Side-chain replacements in a minibinder against a DNA polymerase beta domain protein

The surface that the binder covers is a largely hydrophobic patch formed by helices and strands, with acidic side chains at its edge. It belongs to the target, a DNA polymerase beta domain protein region from the TACK group. The binder is a minibinder of 78 residues. All structures and binding effects described here come from computation, not from measurement.

Target sequence: MGEKTFEKSWARVVEEVVRRISAKFPQIEAVVVFGSWSRGRGGEWSDIDILIVVDEAEKYGVLERFAIATELGVRGTDIFIYSYREVESMAKKGNPLVLSALIEGIKIISSERIERLSRDIAKLYTRTRRMWKRLDSP

Starting binder sequence: MKIDIKELREDFKKLKEDDELGFDPEDVFDAVENGDKDKLEKKAEKLEFRMYYLSGPSRRIIIKFLKQLAKLAKKIKQ

A model of the two together, with the target as the first chain:
């Protein structure tokens, strides 16, 4: 099991992103940190992926959401913004990003329905390298 | 315009050979040049869907591309 240890400077990068996101979206339902979390030789972070679950996201198309993510992100982070309904649908369809977030991610902020979805989805999928495979119950 | 379509094309050339997009990226560049905002949004949706299945490096290239497309889309008057 190669899980990475959460460090204080990594937490400060995430805290800044959460501050920015909360100013934009006051009713955030979840903030989930996932990805590889690598640290460069100069101490900078890279490959920090952040899932933001907020129902207001449905007001925006894909391109506008990427514009928002660009404005709110910090170096070393990629931000993905979806509503609960979108996350639920993506998880049920086996979307690798959402599965990685819900099953393997660290939930900085989370709602009861996100926690329930995470538990339910974890029973249905397993990972082999970069692929998720649905576990059917024949 | 600060966004350079030539840079975006060069970024797409960096995609790994085994990471397939499932469409021709030149179709996206054509939509940008024609100023067709609705077509850009539909192409962005396809890119977003595909990027989830790419390797990490290739996914980051697509994310960078989508961020640049978003800037271009804001400048289209339709």

In the starting model, binder helix 3 lies against target Val62, Leu63, Tyr82 and the stretch from Met90 to Leu97. Binder helix 4 covers target Phe66 and forms salt bridges with target Asp47, Asp49 and Asp78, while both helices touch target Phe80. Every replacement is made in the binder. Each variant is built on and compared with the reference, the best design up to that point, which is initially the starting binder.

1. The binder is changed by Leu66Ala/Lys67Val/Leu69Phe, and a large impairment of binding is predicted. In the reference, binder Leu66 rests on target Phe66, Lys67 pairs with target Asp78, and Leu69 only grazes target Leu63. The variant yields no reliable model of the complex. Alanine offers less hydrophobic surface and valine cannot form a salt bridge, but the effects of these helix 4 replacements cannot be separated.

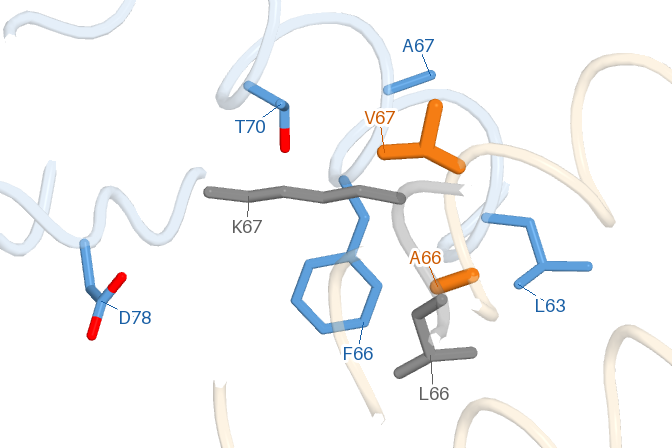
Lys67Val and Leu66Ala near target Leu63, Phe66 and Asp78, with old side chains gray, new ones orange and target residues blue in the close-ups. Dashes in these pictures mark polar contacts in a single prediction; the discussion ignores those that don't recur across predictions.

2. The Ala44Met/Glu48Ile variant, set against the reference, is a weaker predicted binder. In binder helix 3, Ala44 contacts target Val62 and Leu63, whereas methionine keeps only Leu63. Isoleucine cannot make the hydrogen bond from binder Glu48 to target Tyr82 and hardly reaches the surface. Binder Glu41 also loses its hydrogen bonds to the target backbone, suggesting a shifted helix, and new contacts from binder Phe49 to target Asn95 and Pro96 do not appear to compensate.

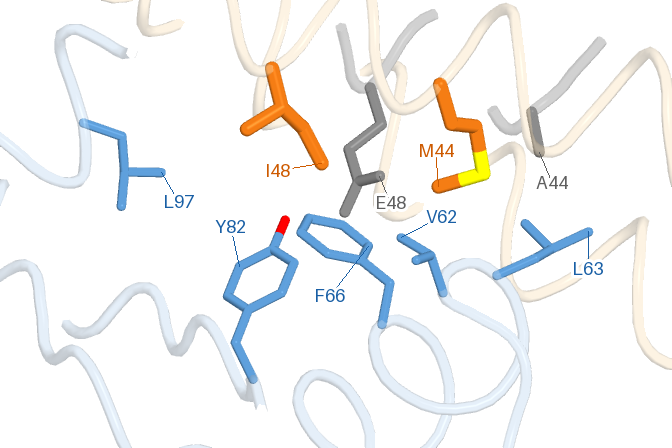
Glu48Ile and Ala44Met near target Val62, Leu63 and Tyr82.

3. Where Leu40Phe/Leu69Glu is made, predicted affinity falls sharply. Both binder leucines, in helices 3 and 4 respectively, touch target Leu63 only lightly, yet no dependable pose is found for the variant. Such marginal contacts do not explain the loss. Added bulk or charge may disturb the packing between the binder's own helices.

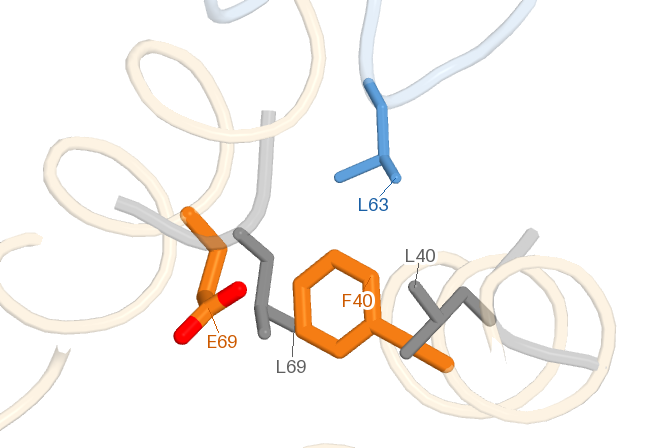
Leu40Phe and Leu69Glu beside target Leu63.

4. For binding to the target, Glu48Leu/Leu66Trp is predicted to be strongly detrimental. Leucine lacks the carboxylate through which binder Glu48 bonds to target Tyr82, and tryptophan puts a much larger side chain where binder Leu66 meets target Phe66. The complex cannot be modelled with confidence, so a lost hydrogen bond and crowding remain only possible causes.

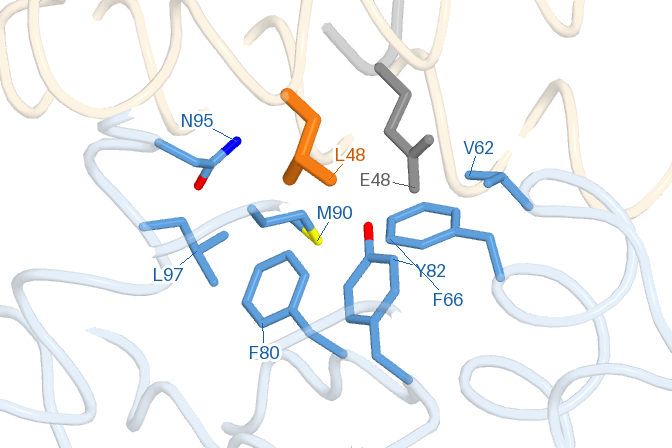
Glu48Leu near target Val62, Phe66, Phe80 and Tyr82.

5. In the modelled complex, Glu41Tyr/Glu45Leu is a strongly affinity-reducing change. Binder Glu41, in helix 3, accepts hydrogen bonds from the backbone of target Val62 and Leu63, whereas tyrosine merely leans on Leu63. Leucine at position 45 retains the contact with target Val62, but binder Ala44 loses its own. A carboxylate suits exposed backbone NH groups, so its removal is a plausible cause, although it is not tested alone.

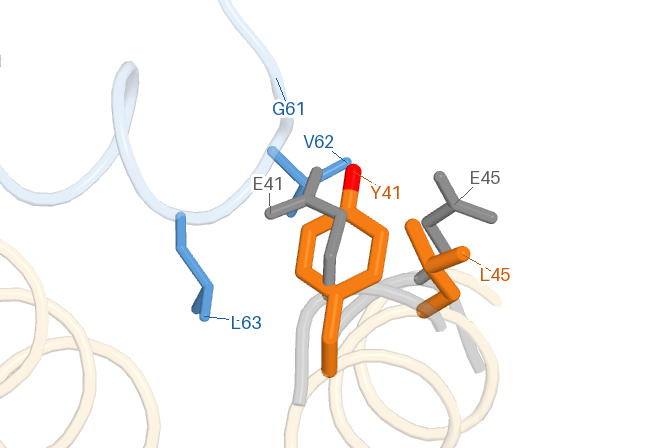
Glu41Tyr and Glu45Leu near target Gly61, Val62 and Leu63.

6. The binder is changed by Glu48Leu/Tyr52Met/Leu66Ile, and the predicted result is impaired binding. Binder Glu48 and Tyr52 both hydrogen-bond to target Tyr82, and neither new side chain does. Leu48 instead contacts target Phe80, Met52 sits on target Pro96 and Leu97, and Ile66 stays on target Phe66. Binder Ala44 and Met51 also lose some packing. Hydrophobic contact seems a poor substitute for polar partners around the Tyr82 hydroxyl.

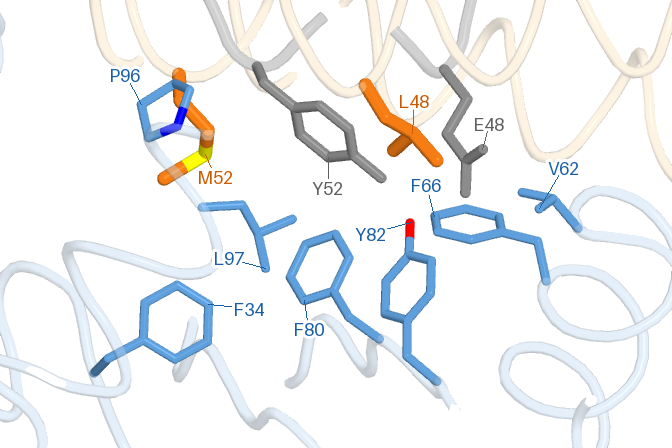
Tyr52Met and Glu48Leu near target Phe80, Tyr82, Pro96 and Leu97.

7. Compared with the reference, the Tyr53Ile/Ser55Tyr/Lys67Ser variant is expected to bind more weakly. Isoleucine gives up the contact of binder Tyr53 with target Pro96, and serine trades the salt bridge to target Asp78 for a hydrogen bond to target Thr70. In the binder loop, Tyr55 gains a hydrogen bond to the backbone of target Arg130. The new bonds apparently do not offset the losses, which include packing by binder Glu48 and Tyr52.

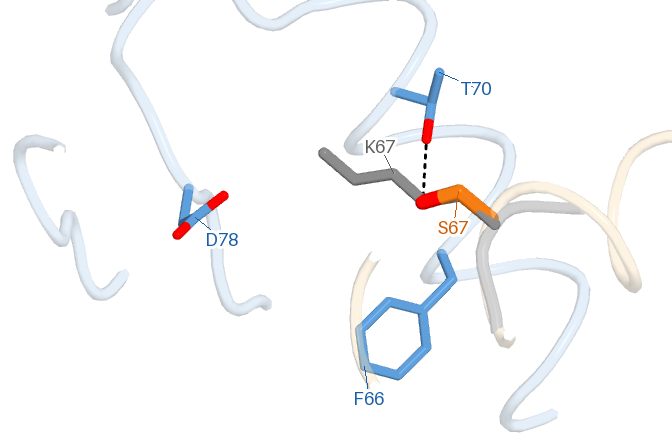
Lys67Ser near target Phe66, Thr70 and Asp78.

8. With Glu45Thr/Ala70Val, predicted affinity drops steeply. Binder Glu45 lies against target Val62, and Ala70, in helix 4, fits against target Leu63 and Ala67. No credible pose emerges for the variant. Both new residues are beta-branched and favor helices less than the originals, and valine may be too large for the space that alanine occupies.

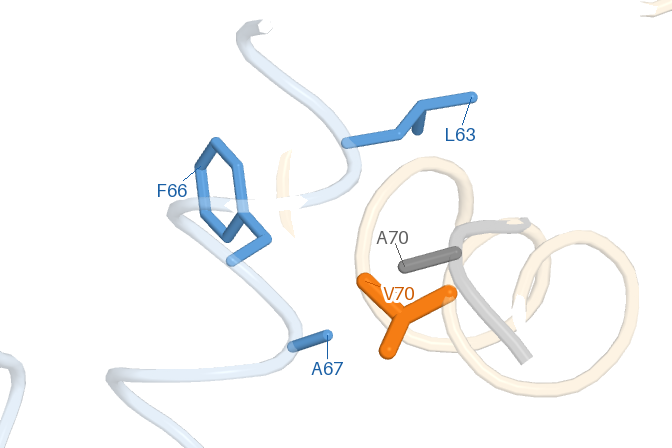
Ala70Val near target Leu63, Phe66 and Ala67.

9. Tyr53Phe/Leu66Phe is computed to be highly detrimental to binding. Binder Phe53 preserves the contact with target Pro96, while binder Phe66 keeps the contact with target Phe66 and extends to target Leu63. Binder Glu41, however, loses its hydrogen bond to the Leu63 backbone. The larger ring may displace the neighboring helix, but these modest contact changes do not fully account for the outcome.

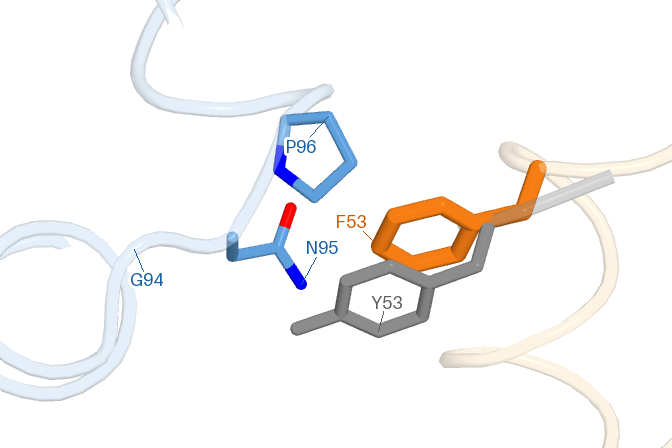
Tyr53Phe near target Gly94, Asn95 and Pro96.

10. For the complex, Tyr53Glu/Leu66Glu is predicted to be a severely affinity-reducing change. The original binder residues cover target Pro96 and Phe66 respectively, and the variant has no trustworthy pose. Placing carboxylates against these nonpolar groups would probably cost them their water without supplying a charged partner.

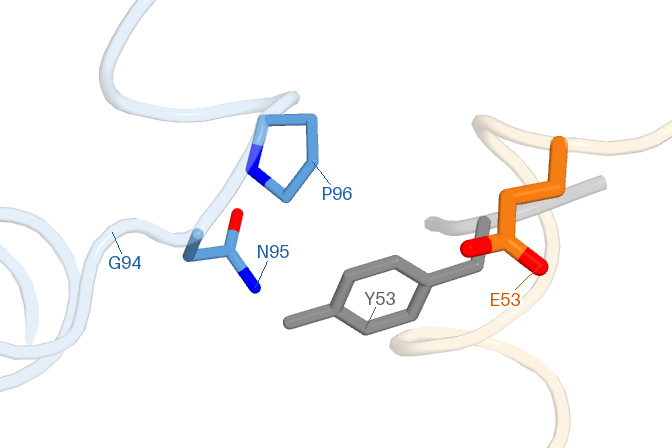
Tyr53Glu near target Gly94, Asn95 and Pro96.

11. The binder is changed by Met51Glu/Leu54Val/Leu66Asp, and what follows is a major predicted impairment. Binder Met51 lies on target Phe66 and Phe80, Leu66 also meets target Phe66, and the loop residue Leu54 has no persistent target contact. The variant cannot be placed reliably. Acidic side chains are again a likely mismatch for an aromatic surface.

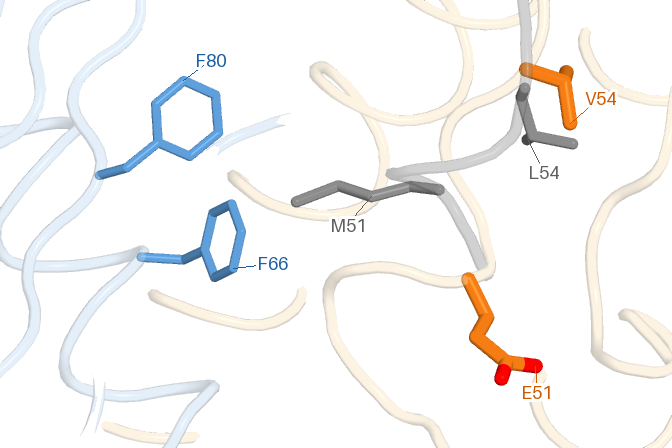
Met51Glu and Leu54Val near target Phe66 and Phe80, with the variant laid onto the earlier design's pose.

12. The Ser55Lys variant, set against the reference, is a stronger predicted binder, and it becomes the new reference. Serine in this binder loop only brushes target Arg130. Lysine lies close to target Arg127, a like charge that would ordinarily be unfavorable, so its own contacts do not explain the gain. Binder Tyr52 now also packs against target Tyr82, which may indicate an indirect effect on the seating of helix 3.

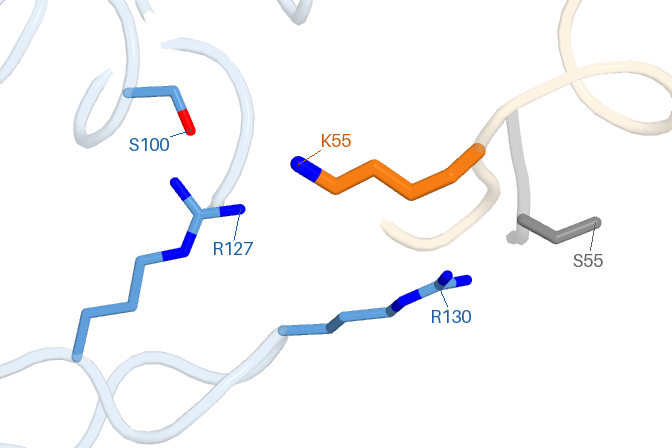
Ser55Lys near target Ser100, Arg127 and Arg130.

13. Where Glu48Asp is made, computed affinity declines steeply. The shorter binder side chain still contacts target Val62 and hydrogen-bonds to target Tyr82, but its neighbors rearrange. Binder Met51 leaves target Phe80, Tyr52 moves its packing from target Tyr82 and Met90 to Phe80, and Tyr53 gains contacts with target Lys93 and Asn95. In this sequence, keeping the hydrogen bond with a shorter reach may pull helix 3 out of position.

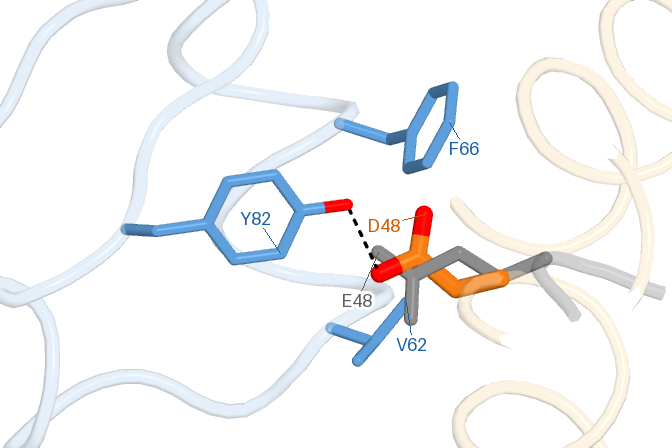
Glu48Asp near target Val62, Phe66 and Tyr82.

14. For binding to the target, Ala44Met is predicted to be very detrimental. The methyl group of binder Ala44 fits against target Val62 and Leu63, and with methionine no reliable pose is obtained. This single replacement suggests that there is little room here. Methionine does find a pose in variant 2, in a different sequence context, but that variant is also predicted to bind more weakly.

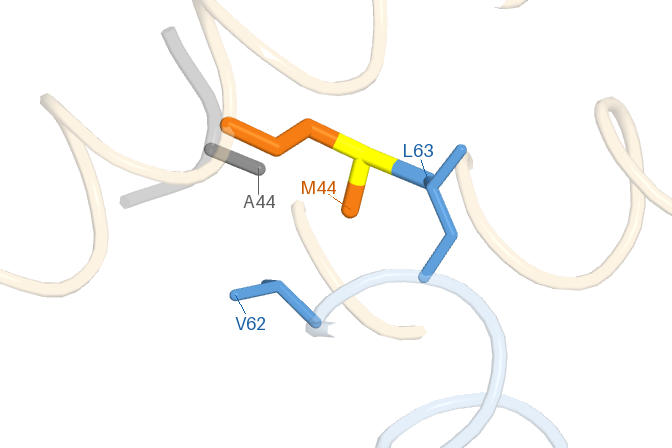
Ala44Met beside target Val62 and Leu63.

15. In the modelled complex, Ala44Leu/Leu66Thr is a strongly affinity-reducing change. Leucine enlarges the binder side chain facing target Val62 and Leu63, while threonine makes the one facing target Phe66 smaller and more polar. The binding geometry is left uncertain. Crowding at position 44 would agree with variant 14, although threonine may also contribute.

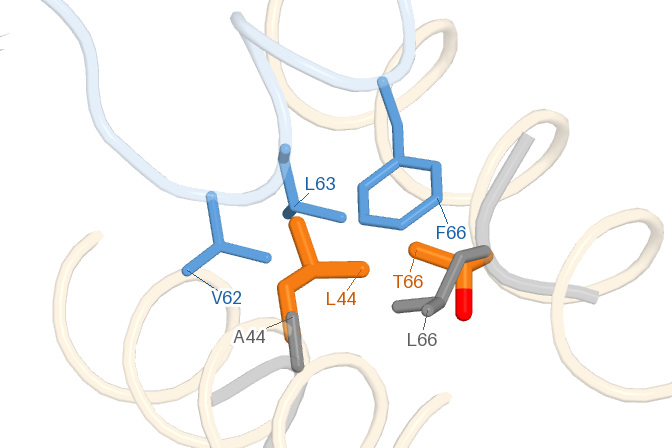
Ala44Leu and Leu66Thr near target Val62, Leu63 and Phe66, with the variant laid onto the earlier design's pose.

16. The binder is changed by Leu66Ile/Ala73Asn, and enhanced binding is predicted. Both replacements are carried forward. Isoleucine maintains the contact with target Phe66, and Asn73, in helix 4, rests on target Leu63, which alanine scarcely reaches. Binder Glu48 gains a contact with target Phe66 as Ala70 loses one, and Arg59 replaces Lys67 as the partner of target Asp78. Better coverage of the hydrophobic patch may be responsible, but neither replacement can be credited alone, particularly since Ile66 also occurs in variant 6.

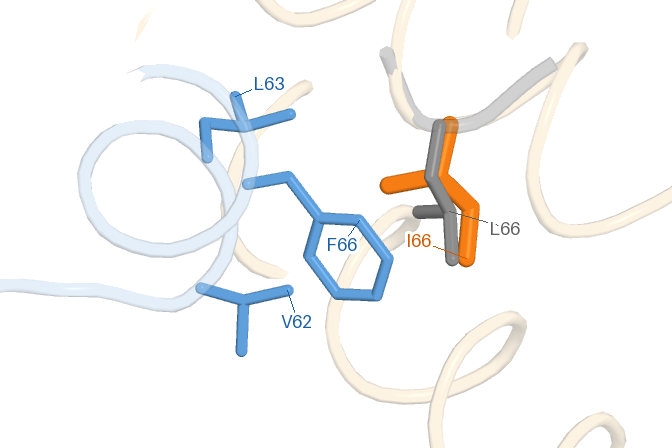
Leu66Ile near target Val62, Leu63 and Phe66.

17. Relative to the reference, the Leu21Val/Glu45Gln/Tyr52Thr variant is predicted to bind more strongly, and it becomes the reference in turn. Binder position 21 makes no lasting target contact, and Gln45 stays on target Val62. Thr52 gives up tyrosine's interactions with target Tyr82 but still contacts target Met90 and Leu97, adding a hydrogen bond to target Asn95 and a backbone-to-backbone hydrogen bond with Leu97. Binder Tyr53 gains a contact with Asn95, while Met51 leaves target Phe66 and Arg59 leaves target Asp78. The smaller, polar residue may let the end of helix 3 approach more closely, though it is not tested separately.

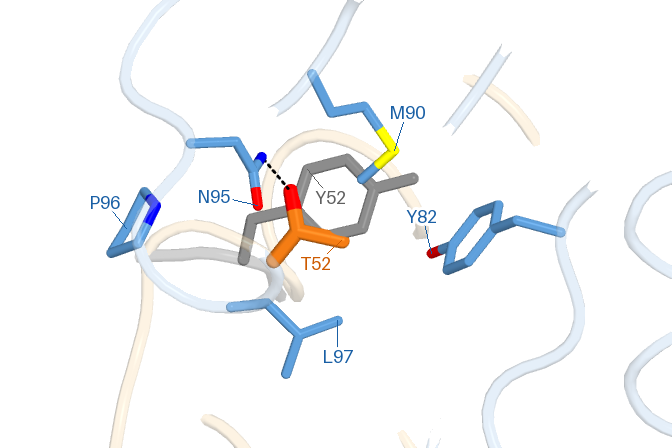
Tyr52Thr near target Tyr82, Met90, Asn95 and Leu97.

18. Where Lys6Ala/Asp11Ser/Glu48Asp is made, predicted affinity is roughly preserved, and the reference is retained. Positions 6 and 11, in binder helix 1, have no stable target contact. Asp48 keeps the hydrogen bond to target Tyr82 and the contacts with target Val62 and Phe66, losing only the packing on Tyr82. The contrast with variant 13 suggests dependence on context, perhaps because Thr52 now holds the helix differently, but other residues also differ.

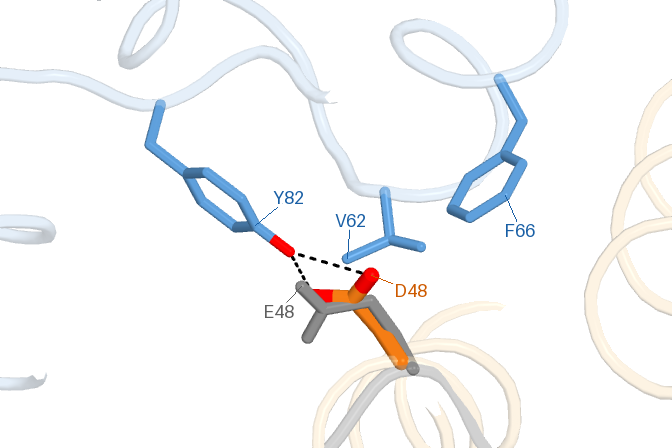
Glu48Asp with target Val62, Phe66 and Tyr82.

The best design overall is variant 17, which carries Leu21Val/Glu45Gln/Tyr52Thr/Ser55Lys/Leu66Ile/Ala73Asn. It is predicted to bind far better than the starting binder, with a confidently modelled interface in which binder Lys67 again pairs with target Asp78.

Final binder sequence: MKIDIKELREDFKKLKEDDEVGFDPEDVFDAVENGDKDKLEKKAQKLEFRMTYLKGPSRRIIIKFIKQLAKLNKKIKQ

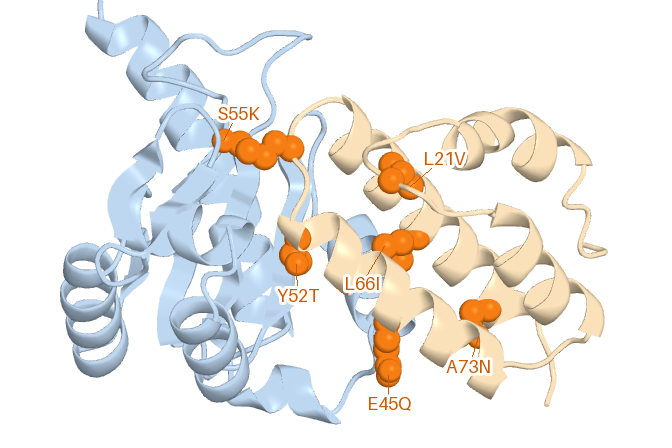
The whole final complex, with the target pale blue, the binder pale orange and side chains that differ from the start as orange spheres.

For this target, the predictions favor a close-fitting hydrophobic center bordered by specific polar contacts. They favor alanine at binder position 44, against target Val62 and Leu63, and less certainly at position 70. Target Phe66 and Phe80 are best covered by medium-sized nonpolar side chains, here binder Met51, Ile63 and Ile66, and target Pro96 by binder Tyr53. The favored polar contacts run from binder Glu41 to the backbone of target Val62 and Leu63, from an acid at position 48 (most reliably glutamate) to target Tyr82, and from Thr52 to target Asn95 and Leu97. Binder Arg59, Arg60 and Lys67 complement target Asp49, Asp47 and Asp78, although the arginines are never replaced. Lys55 is favored for reasons that remain unclear, and Asn73 together with Ile66.

The predictions disfavor bulk at position 44, nonpolar substitutes for the acids at 41 and 48, and very small, polar, charged or aromatic side chains at 66. Apart from position 44, these cautions rest on combined replacements, so they are less certain for any one residue.